# Side-chain swaps in a minibinder for a PadR family regulator

The starting design is a 92-residue helical minibinder modelled against a PadR family transcriptional regulator from Bacillales.

Target sequence: MSEVECVVLGLLHEEYQYGYELDKAIDERNMRYWNNLSKKSIYLALQRMQGKGWVQASECRQPNFPAQIRYTLTSEGKAAFIDMVSSGLGSQELIKLAYSVPVAFLSVLPVEESMNQMLKRRDWLAAFVADIPDRSLDEDHSEPLGKRANIRLLRAHYEMELEWLDWLLSQLKKDKFDEEKGNLNG

Starting design: EPEFSPEAQELIEKFLEAADPVFDEFLDAAEASDSDEDDEEAAFRAWDQLFYQFADVFAEFDEDDPEFDEILDFFDDLADSFIRRFKRLMRQ

Predicted structure:
């Protein structure tokens, strides 16, 4: 499933009609936390879906404004969107944890260097988590369930990583103390 | 500066030549507006129009072509530069 196509189709389904509206809505809905939804990817998705017959583009004029390109969802596009949401909710794919790769080989570095790099990530991540909307959003029924659910998942994911980083740093602190007590005479 | 193939260079030059009149048209419309909050939207509307003019050309590109990724990165940088220039001109 193309995430950017699904998001664009969903916003067109909600009657957004212009590329700048799509970009703005993606920001306001916090959809860029987990997905690469750049301005260029939005326009390329619109173009591809027009070629698939899922989206129509037309010129629209208003007095005292230049022509604007208006995008609308076709019946084929609506059917494709519904299929994407249905199959996506039942996905059997796992999240890829790219950070696990350097962790698997962390012993290639001196313990102090590994700790310094991991502290940089830990501090950055703590600041990121502090900016995520707090738990009061979870039950704020003035907001859509999908948004509340996604923010809750995002918060839980990175809070778990912070706890994991604290544990790993504590393991490295033990190795550093052993190293300083004369395990490393080089 | 990245070096592009002759075909990519021709596309970029045509895109830049088309950009001036579209930018001027939306700049004129934004100057007639008494709202500063519309400046970024006007720039995005200009960009929407440009992308639409070149939609068929972009549809012919192979998405797995690494030069296509470089062209898209160049256009993204250009869009950011365009928006900054647009805001500066509107703020006086």
């Amino acid at each position: 499933m193309s995430e950017v196509e699904c998001v664009v189709l969903g916003l067109l389904h909600e009657e957004y009609q212009y590329g700048y509206e799509l970009d703005k809505a993606i920001d306001e809905r916090n959809m860029r936390y987990w997905n690469n939804l750049s301005k260029k990817s939005i326009y390329l998705a619109l173009q591809r879906m027009q070629g698939k017959g899922w989206v129509q583009a037309s010129e629209c004029r208003q007095p005292n404004f230049p022509a604007q390109i208006r995008y609308t969802l076709t019946s084929e596009g609506k059917a494709a969107f519904i299929d994407m949401v249905s199959s996506g909710l039942g996905s059997q794919e796992l999240i890829k944890l790219a950070y696990s790769v350097p962790v698997a080989f962390l012993s290639v570095l001196p313990v102090e260097e590994s700790m310094n790099q991991m502290l940089k990530r830990r501090d950055w991540l703590a600041a990121f988590v502090a900016d995520i909307p707090d738990r009061s959003l979870d039950e704020d029924h003035s907001e859509p369930l999908g948004k509340r659910a996604n923010i809750r998942l995002l918060r839980a994911h990175y809070e778990m990583e912070l706890e994991w980083l604290d544990w790993l740093l504590s393991q490295l602190k033990k190795d550093k103390f052993d190293e300083e007590k004369g395990n490393l005479n080089g | 500066e990245p070096e592009f193939s002759p075909e990519a260079q021709e596309l970029i030059e045509k895109f830049l030549e088309a950009a001036d009149p579209v930018f001027d048209e939306f700049l004129d419309a934004a100057e007639a507006s008494d709202s500063d909050e519309d400046d970024e939207e006007a720039a995005f509307r200009a960009w929407d129009q440009l992308f639409y003019q070149f939609a068929d050309v972009f549809a012919e590109f192979d998405e797995d072509d690494p030069e296509f990724d470089e062209i898209l990165d160049f256009f993204d940088d250009l869009a950011d530069s365009f928006i900054r220039r647009f805001k500066r001109l509107m703020r006086q």

The binder's first helix lies against the target loop carrying Phe65 and Pro66. Its second helix meets target Tyr20, Tyr43 and Ile69, while a binder loop and the third helix form salt bridges with target Arg48, Lys39 and Lys40.

All structures and binding effects here are computational predictions, not measurements. Every swap is in the binder, and each mutant is compared with the baseline, the best design so far.

## Mutant 1

Problem: Could Tyr52Phe/Phe58Leu/Leu72Lys boost affinity for the target?

Solution: No, predicted binding falls. Tyr52, which rests against target Ala57 and Ile69, loses its hydroxyl, and Phe58, which grazes target Leu44, shrinks. Lys72 puts a positive charge where leucine meets target Lys40 and Leu44. Repulsion is plausible, but the mutant has no reliable placement to confirm it.

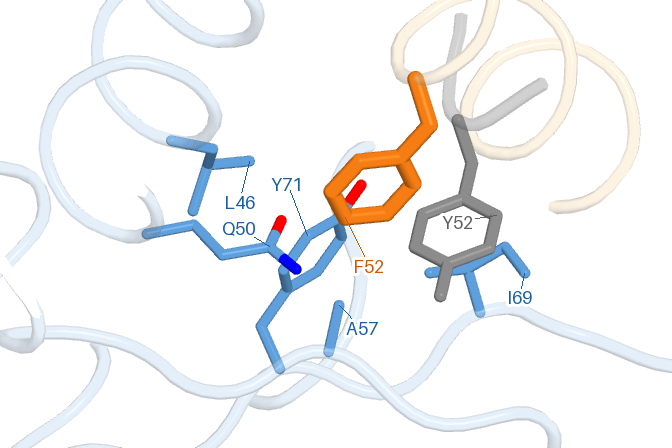
Tyr52Phe, overlaid on the baseline pose near target Ala57 and Ile69, with the old side chain gray, the new one orange and target residues blue. These views use one predicted model apiece and draw its polar contacts as dashes; the text follows the consensus of the predictions, so the two can differ.

## Mutant 2

Problem: Does Phe44Ile/Arg45Tyr/Leu72Ala favour binding or disfavour it?

Solution: The prediction disfavours it. In the baseline, Phe44 and Arg45 both touch target Tyr20, with Arg45 hydrogen-bonding to it, and Leu72 covers target Lys40 and Leu44. The mutant's position is uncertain, and no single swap can be blamed.

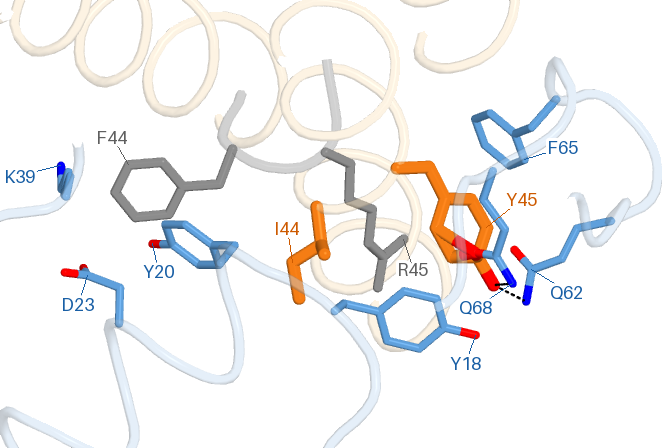
Arg45Tyr and Phe44Ile with target Tyr20, Lys39 and Gln68.

## Mutant 3

Problem: True or false: Phe44Ile/Tyr52Asn strengthens binding.

Solution: False; modelled binding gets weaker. Both swaps remove rings from the second helix, one against target Tyr20 and Lys39, the other against Ala57 and Ile69. Smaller side chains may cover these surfaces poorly, though no dependable structure emerges.

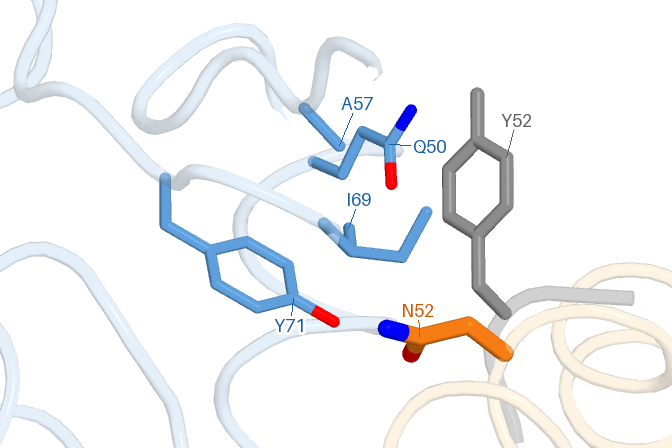
Tyr52Asn, overlaid on the baseline pose near target Ala57 and Ile69.

## Mutant 4

Problem: Would you estimate that Phe26Tyr/Asp73Trp/Asp80Ala strengthens, weakens or preserves binding?

Solution: Weakens, by the computed estimate. Phe26, against target Pro66, gains a hydroxyl, while the third helix gives up the acids paired with target Lys40 and Lys39. Losing those salt bridges is a plausible cost, but the new contacts are unresolved.

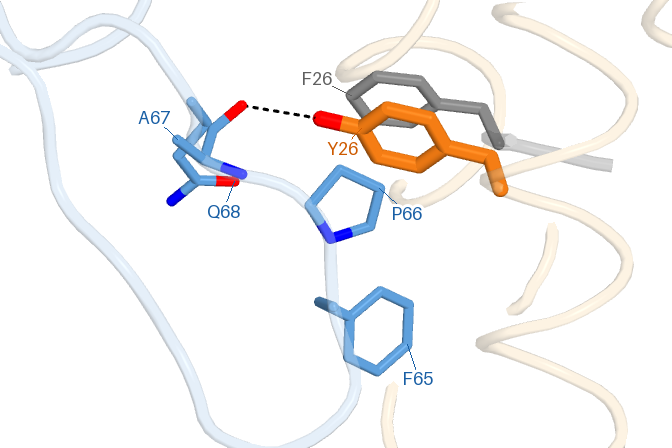
Phe26Tyr with target Phe65 and Pro66.

## Mutant 5

Problem: In what direction, if any, would Ala29Arg/Leu72Asn move binding?

Solution: Downward, in the prediction. Ala29 sits against target Phe65, and Leu72 against target Lys40 and Leu44. Charged or polar replacements may suit these nonpolar contacts less well, although the mutant cannot be placed with confidence.

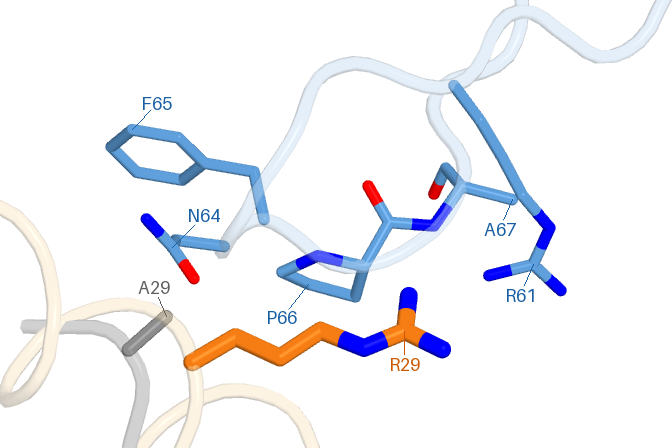
Ala29Arg, overlaid on the baseline pose near target Phe65 and Pro66.

## Mutant 6

Problem: What happens to affinity when Glu25Tyr/Ala59Ser/Ile83Val is introduced?

Solution: Predicted affinity falls. In the baseline, Glu25 touches target Pro66, the loop residue Ala59 touches target Gln47, and Ile83 has no lasting target contact. The mutant's pose is uncertain and the loss unexplained.

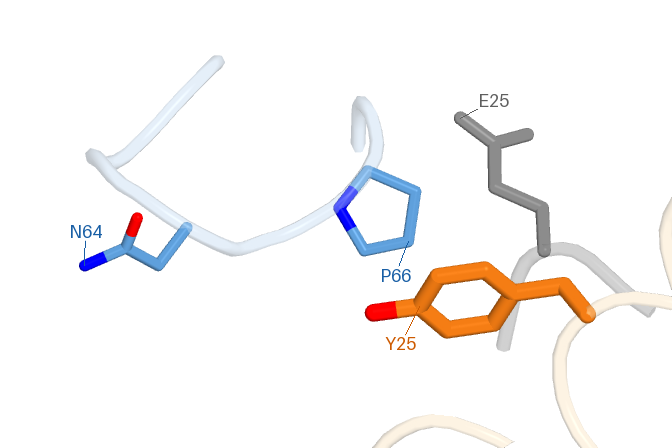
Glu25Tyr, overlaid on the baseline pose near target Asn64 and Pro66.

## Mutant 7

Problem: Could Phe51Tyr/Asp56Arg boost affinity?

Solution: Yes, predicted binding rises greatly. Where Phe51 meets only target Tyr43, Tyr51 also reaches Lys39 and Lys40, whose polar ends may suit its hydroxyl. Asp56 makes no lasting contact, but the longer Arg56 reaches target Gln47.

The binder also shifts. Its Gln49 hydrogen-bonds to the backbone of target Ala67 and its Ala55 settles against target Tyr43 and Leu44, while its Glu41 and Arg45 lose contacts with target Tyr20. The swaps share the credit, and this mutant becomes the baseline.

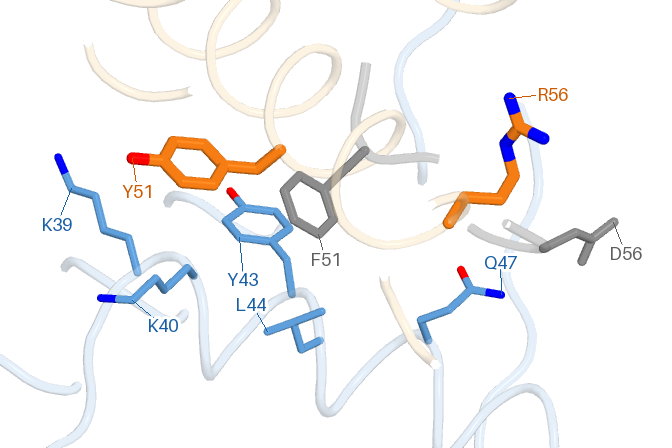
Phe51Tyr and Asp56Arg with target Lys39, Lys40, Tyr43 and Gln47.

## Mutant 8

Problem: Does Phe26His/Arg45Tyr/Ala59Gly favour binding or disfavour it?

Solution: The model disfavours it. His26 stays against target Pro66, and Tyr45 keeps arginine's contacts while adding target Tyr20 and a hydrogen bond to Gln62. However, Gly59 only brushes target Gln47, and binder Phe86 and Met90 leave target Phe65. These losses may outweigh the gains.

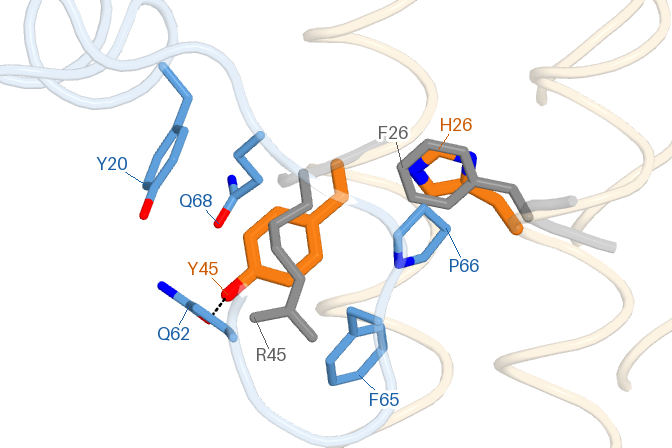
Arg45Tyr and Phe26His with target Tyr20, Gln62, Phe65 and Pro66.

## Mutant 9

Problem: True or false: Phe44Ile/Asp48Glu/Gln49Ala strengthens binding.

Solution: False; predicted binding gets much weaker. In the baseline, Phe44 rests on target Tyr20, Asp48 hydrogen-bonds to its backbone and to Tyr43, and Gln49 bonds to the target's Ala67 backbone. Alanine cannot supply that bond, and the longer glutamate may fit poorly, but no reliable pose shows this.

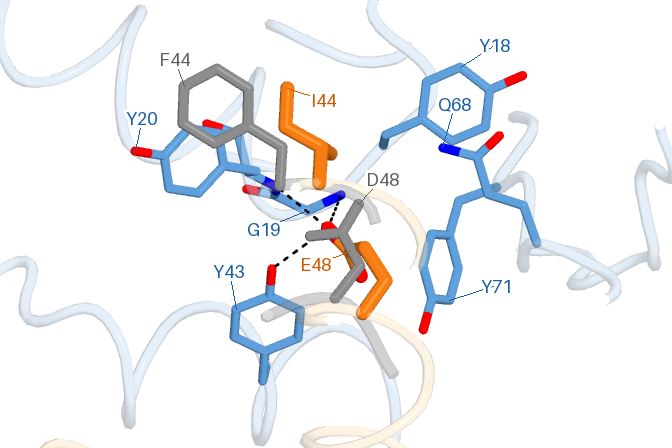
Asp48Glu and Phe44Ile with target Gly19, Tyr20 and Tyr43.

## Mutant 10

Problem: Would you estimate that Ser33Val/Ala42Val/Leu72Ala strengthens, weakens or preserves binding?

Solution: Strengthens, by the computed estimate. Ser33, in a binder loop, only grazes target Phe65, whereas Val33 nestles against it and Asn64. Val42 keeps alanine's contact with Phe65, and the added nonpolar surface plausibly suits that ring.

Ala72 still touches target Lys40, now joined by binder Phe54 and Phe75, and binder Glu63 gains target Leu44. Leu72Ala also appears in the weaker mutant 2, so its own effect is unknown. All three swaps enter the baseline.

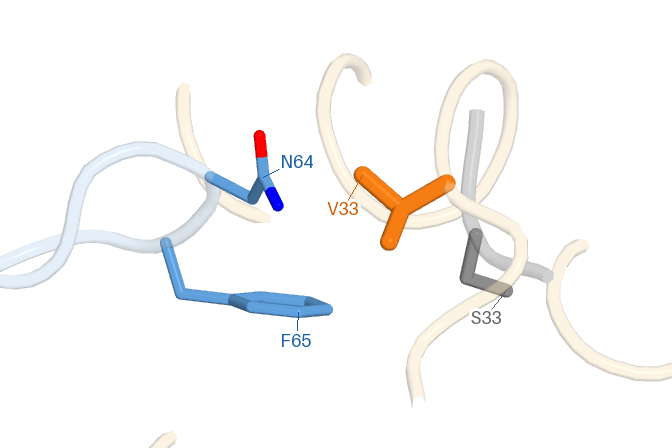
Ser33Val with target Asn64 and Phe65.

## Mutant 11

Problem: In what direction, if any, would Asp48Glu/Tyr52Gln/Phe54Leu move binding?

Solution: Sharply downward, in the prediction. The swaps lengthen the acid bonded to target Tyr20 and Tyr43 and remove the rings against target Ile69 and Lys40. Together they may disturb the second helix's seating, though the mutant's position is unresolved.

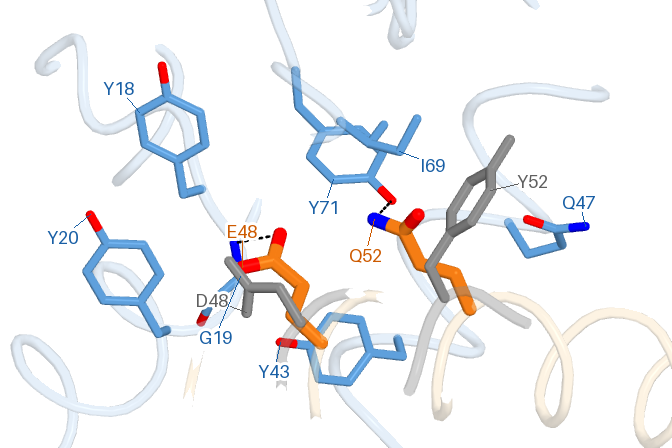
Asp48Glu and Tyr52Gln with target Tyr20, Tyr43 and Ile69.

## Mutant 12

Problem: What happens to affinity when Asp48His/Arg56Ile/Ala72Tyr is introduced?

Solution: Predicted affinity falls steeply. His48 hydrogen-bonds to target Asp23 and Tyr43 but lacks aspartate's bond to the Tyr20 backbone. Ile56 scarcely reaches target Gln47, while Tyr72 keeps contact with target Lys40. Binder Ala29 and Val33 also leave target Phe65. New contacts, including a salt bridge from binder Glu41 to target Lys24, apparently do not compensate.

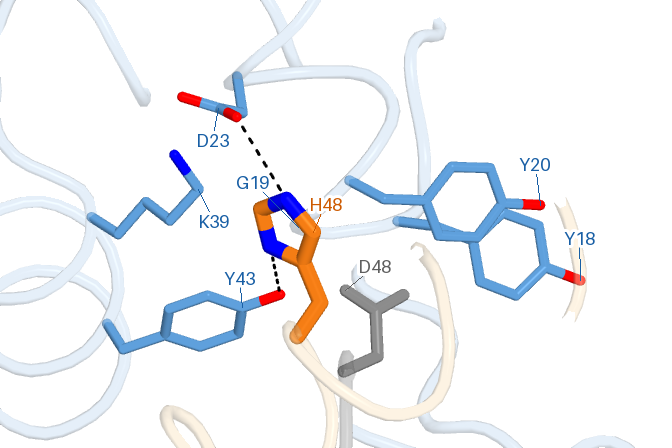
Asp48His with target Tyr20, Asp23, Lys39 and Tyr43.

## Mutant 13

Problem: Could Asp48Glu/Tyr52Gln boost affinity?

Solution: No, it is predicted to reduce binding. Glu48 still hydrogen-bonds to target Tyr43, but its backbone partner changes from Tyr20 to Gly19. Gln52 keeps target Ile69 and adds Tyr43. Binder Val33 loses target Phe65, and binder Glu41 its bond to Tyr20.

Mutant 11 differs only by Phe54Leu and fares worse still, suggesting that the ring against target Lys40 matters.

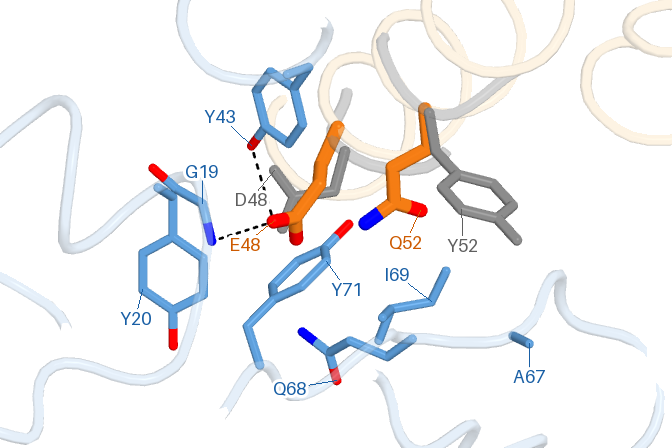
Asp48Glu and Tyr52Gln with target Gly19, Tyr20, Tyr43 and Ile69.

## Mutant 14

Problem: Does Phe15His/Tyr52Gln favour binding or disfavour it?

Solution: The prediction strongly disfavours it, and gives no trustworthy pose. Tyr52Gln removes the ring against target Ile69. Phe15, in the first helix, has no lasting target contact, so any harm from histidine may come through the binder's own fold.

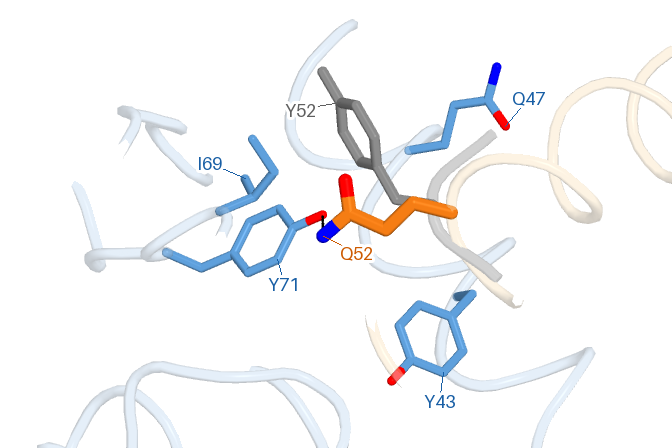
Tyr52Gln with target Tyr43, Gln47 and Ile69.

## Mutant 15

Problem: True or false: Glu25Asp/Ala29Glu/Glu63Arg strengthens binding.

Solution: False; modelled binding gets much weaker. Asp25 and Glu29 keep their predecessors' contacts with target Pro66 and Phe65. Arg63 still touches target Leu44, but replaces a salt bridge to Arg48 with a like charge, the likeliest cause. Binder Arg56 also leaves target Gln47, and the backbone of binder Ala59 loses its bond to Arg48.

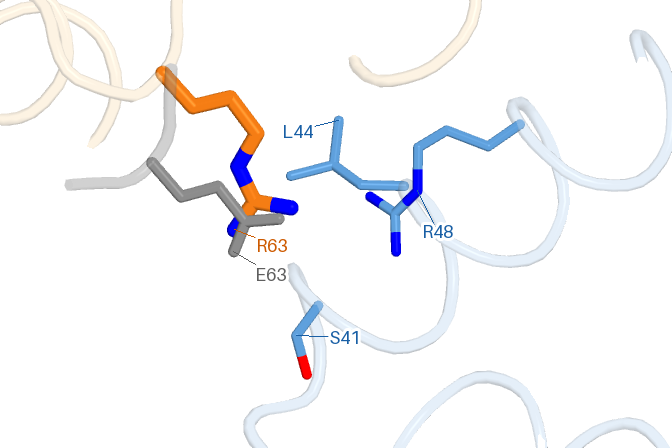
Glu63Arg with target Leu44 and Arg48.

## Mutant 16

Problem: Would you estimate that Phe44Met/Glu63Leu/Phe68Tyr strengthens, weakens or preserves binding?

Solution: Weakens greatly, by the computed estimate. Met44 keeps contact with target Tyr20, but Leu63 and Tyr68 both lose target Leu44, and the salt bridge to target Arg48 disappears. These losses probably outweigh new contacts along the target's Asn64–Ala67 loop.

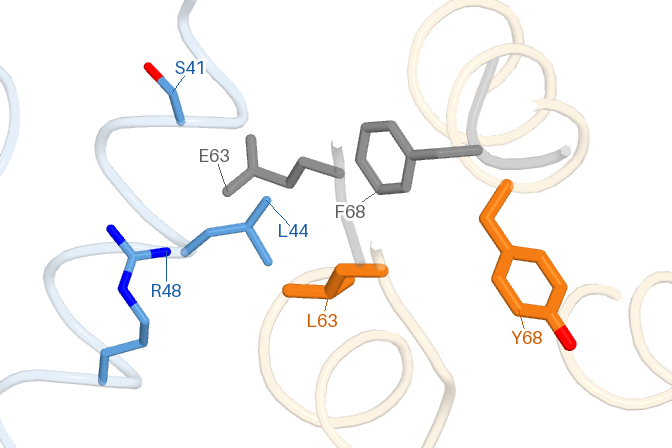
Glu63Leu and Phe68Tyr with target Leu44 and Arg48.

## What this target wants

The best design is mutant 10, carrying Ser33Val/Ala42Val/Phe51Tyr/Asp56Arg/Leu72Ala. Its interface is modelled with confidence, and its predicted binding far exceeds the starting design's.

Final design: EPEFSPEAQELIEKFLEAADPVFDEFLDAAEAVDSDEDDEEVAFRAWDQLYYQFARVFAEFDEDDPEFDEIADFFDDLADSFIRRFKRLMRQ

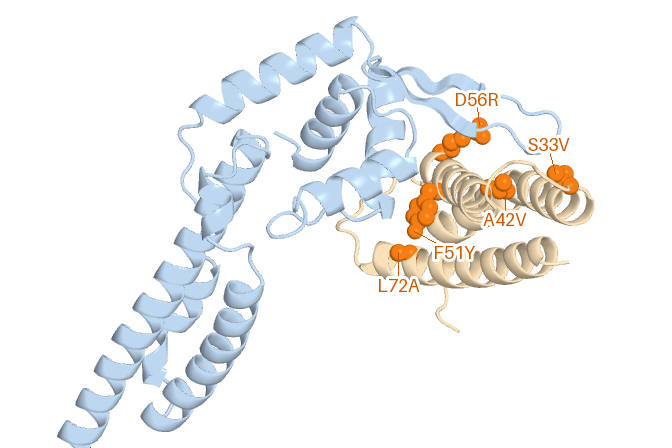
The final complex, with the target pale blue, the binder pale orange and side chains that differ from the start as orange spheres.

Because the swaps come in groups, preferences at single positions are inferences. On the binder's second helix, the predictions favour a short acid, Asp48, bonded to target Tyr43 and the Tyr20 backbone. Around it they favour rings: Phe44 against target Tyr20, Tyr51 against Lys39, Lys40 and Tyr43, Tyr52 against Ile69, and Phe54 against Lys40. Binder Gln49 and Arg56 supply polar reach to the target's Ala67 backbone and Gln47.

At the edges, they favour nonpolar binder residues (Phe26, Ala29, Val33 and Val42) around target Phe65, and binder Phe68 against target Leu44. Binder Glu63 and Asp76 provide acids for target Arg48 and Lys40, and a small alanine is accommodated at binder position 72.

The predictions argue against lengthening or replacing Asp48, removing the second helix's interface rings, and putting a neutral or positive side chain opposite target Arg48.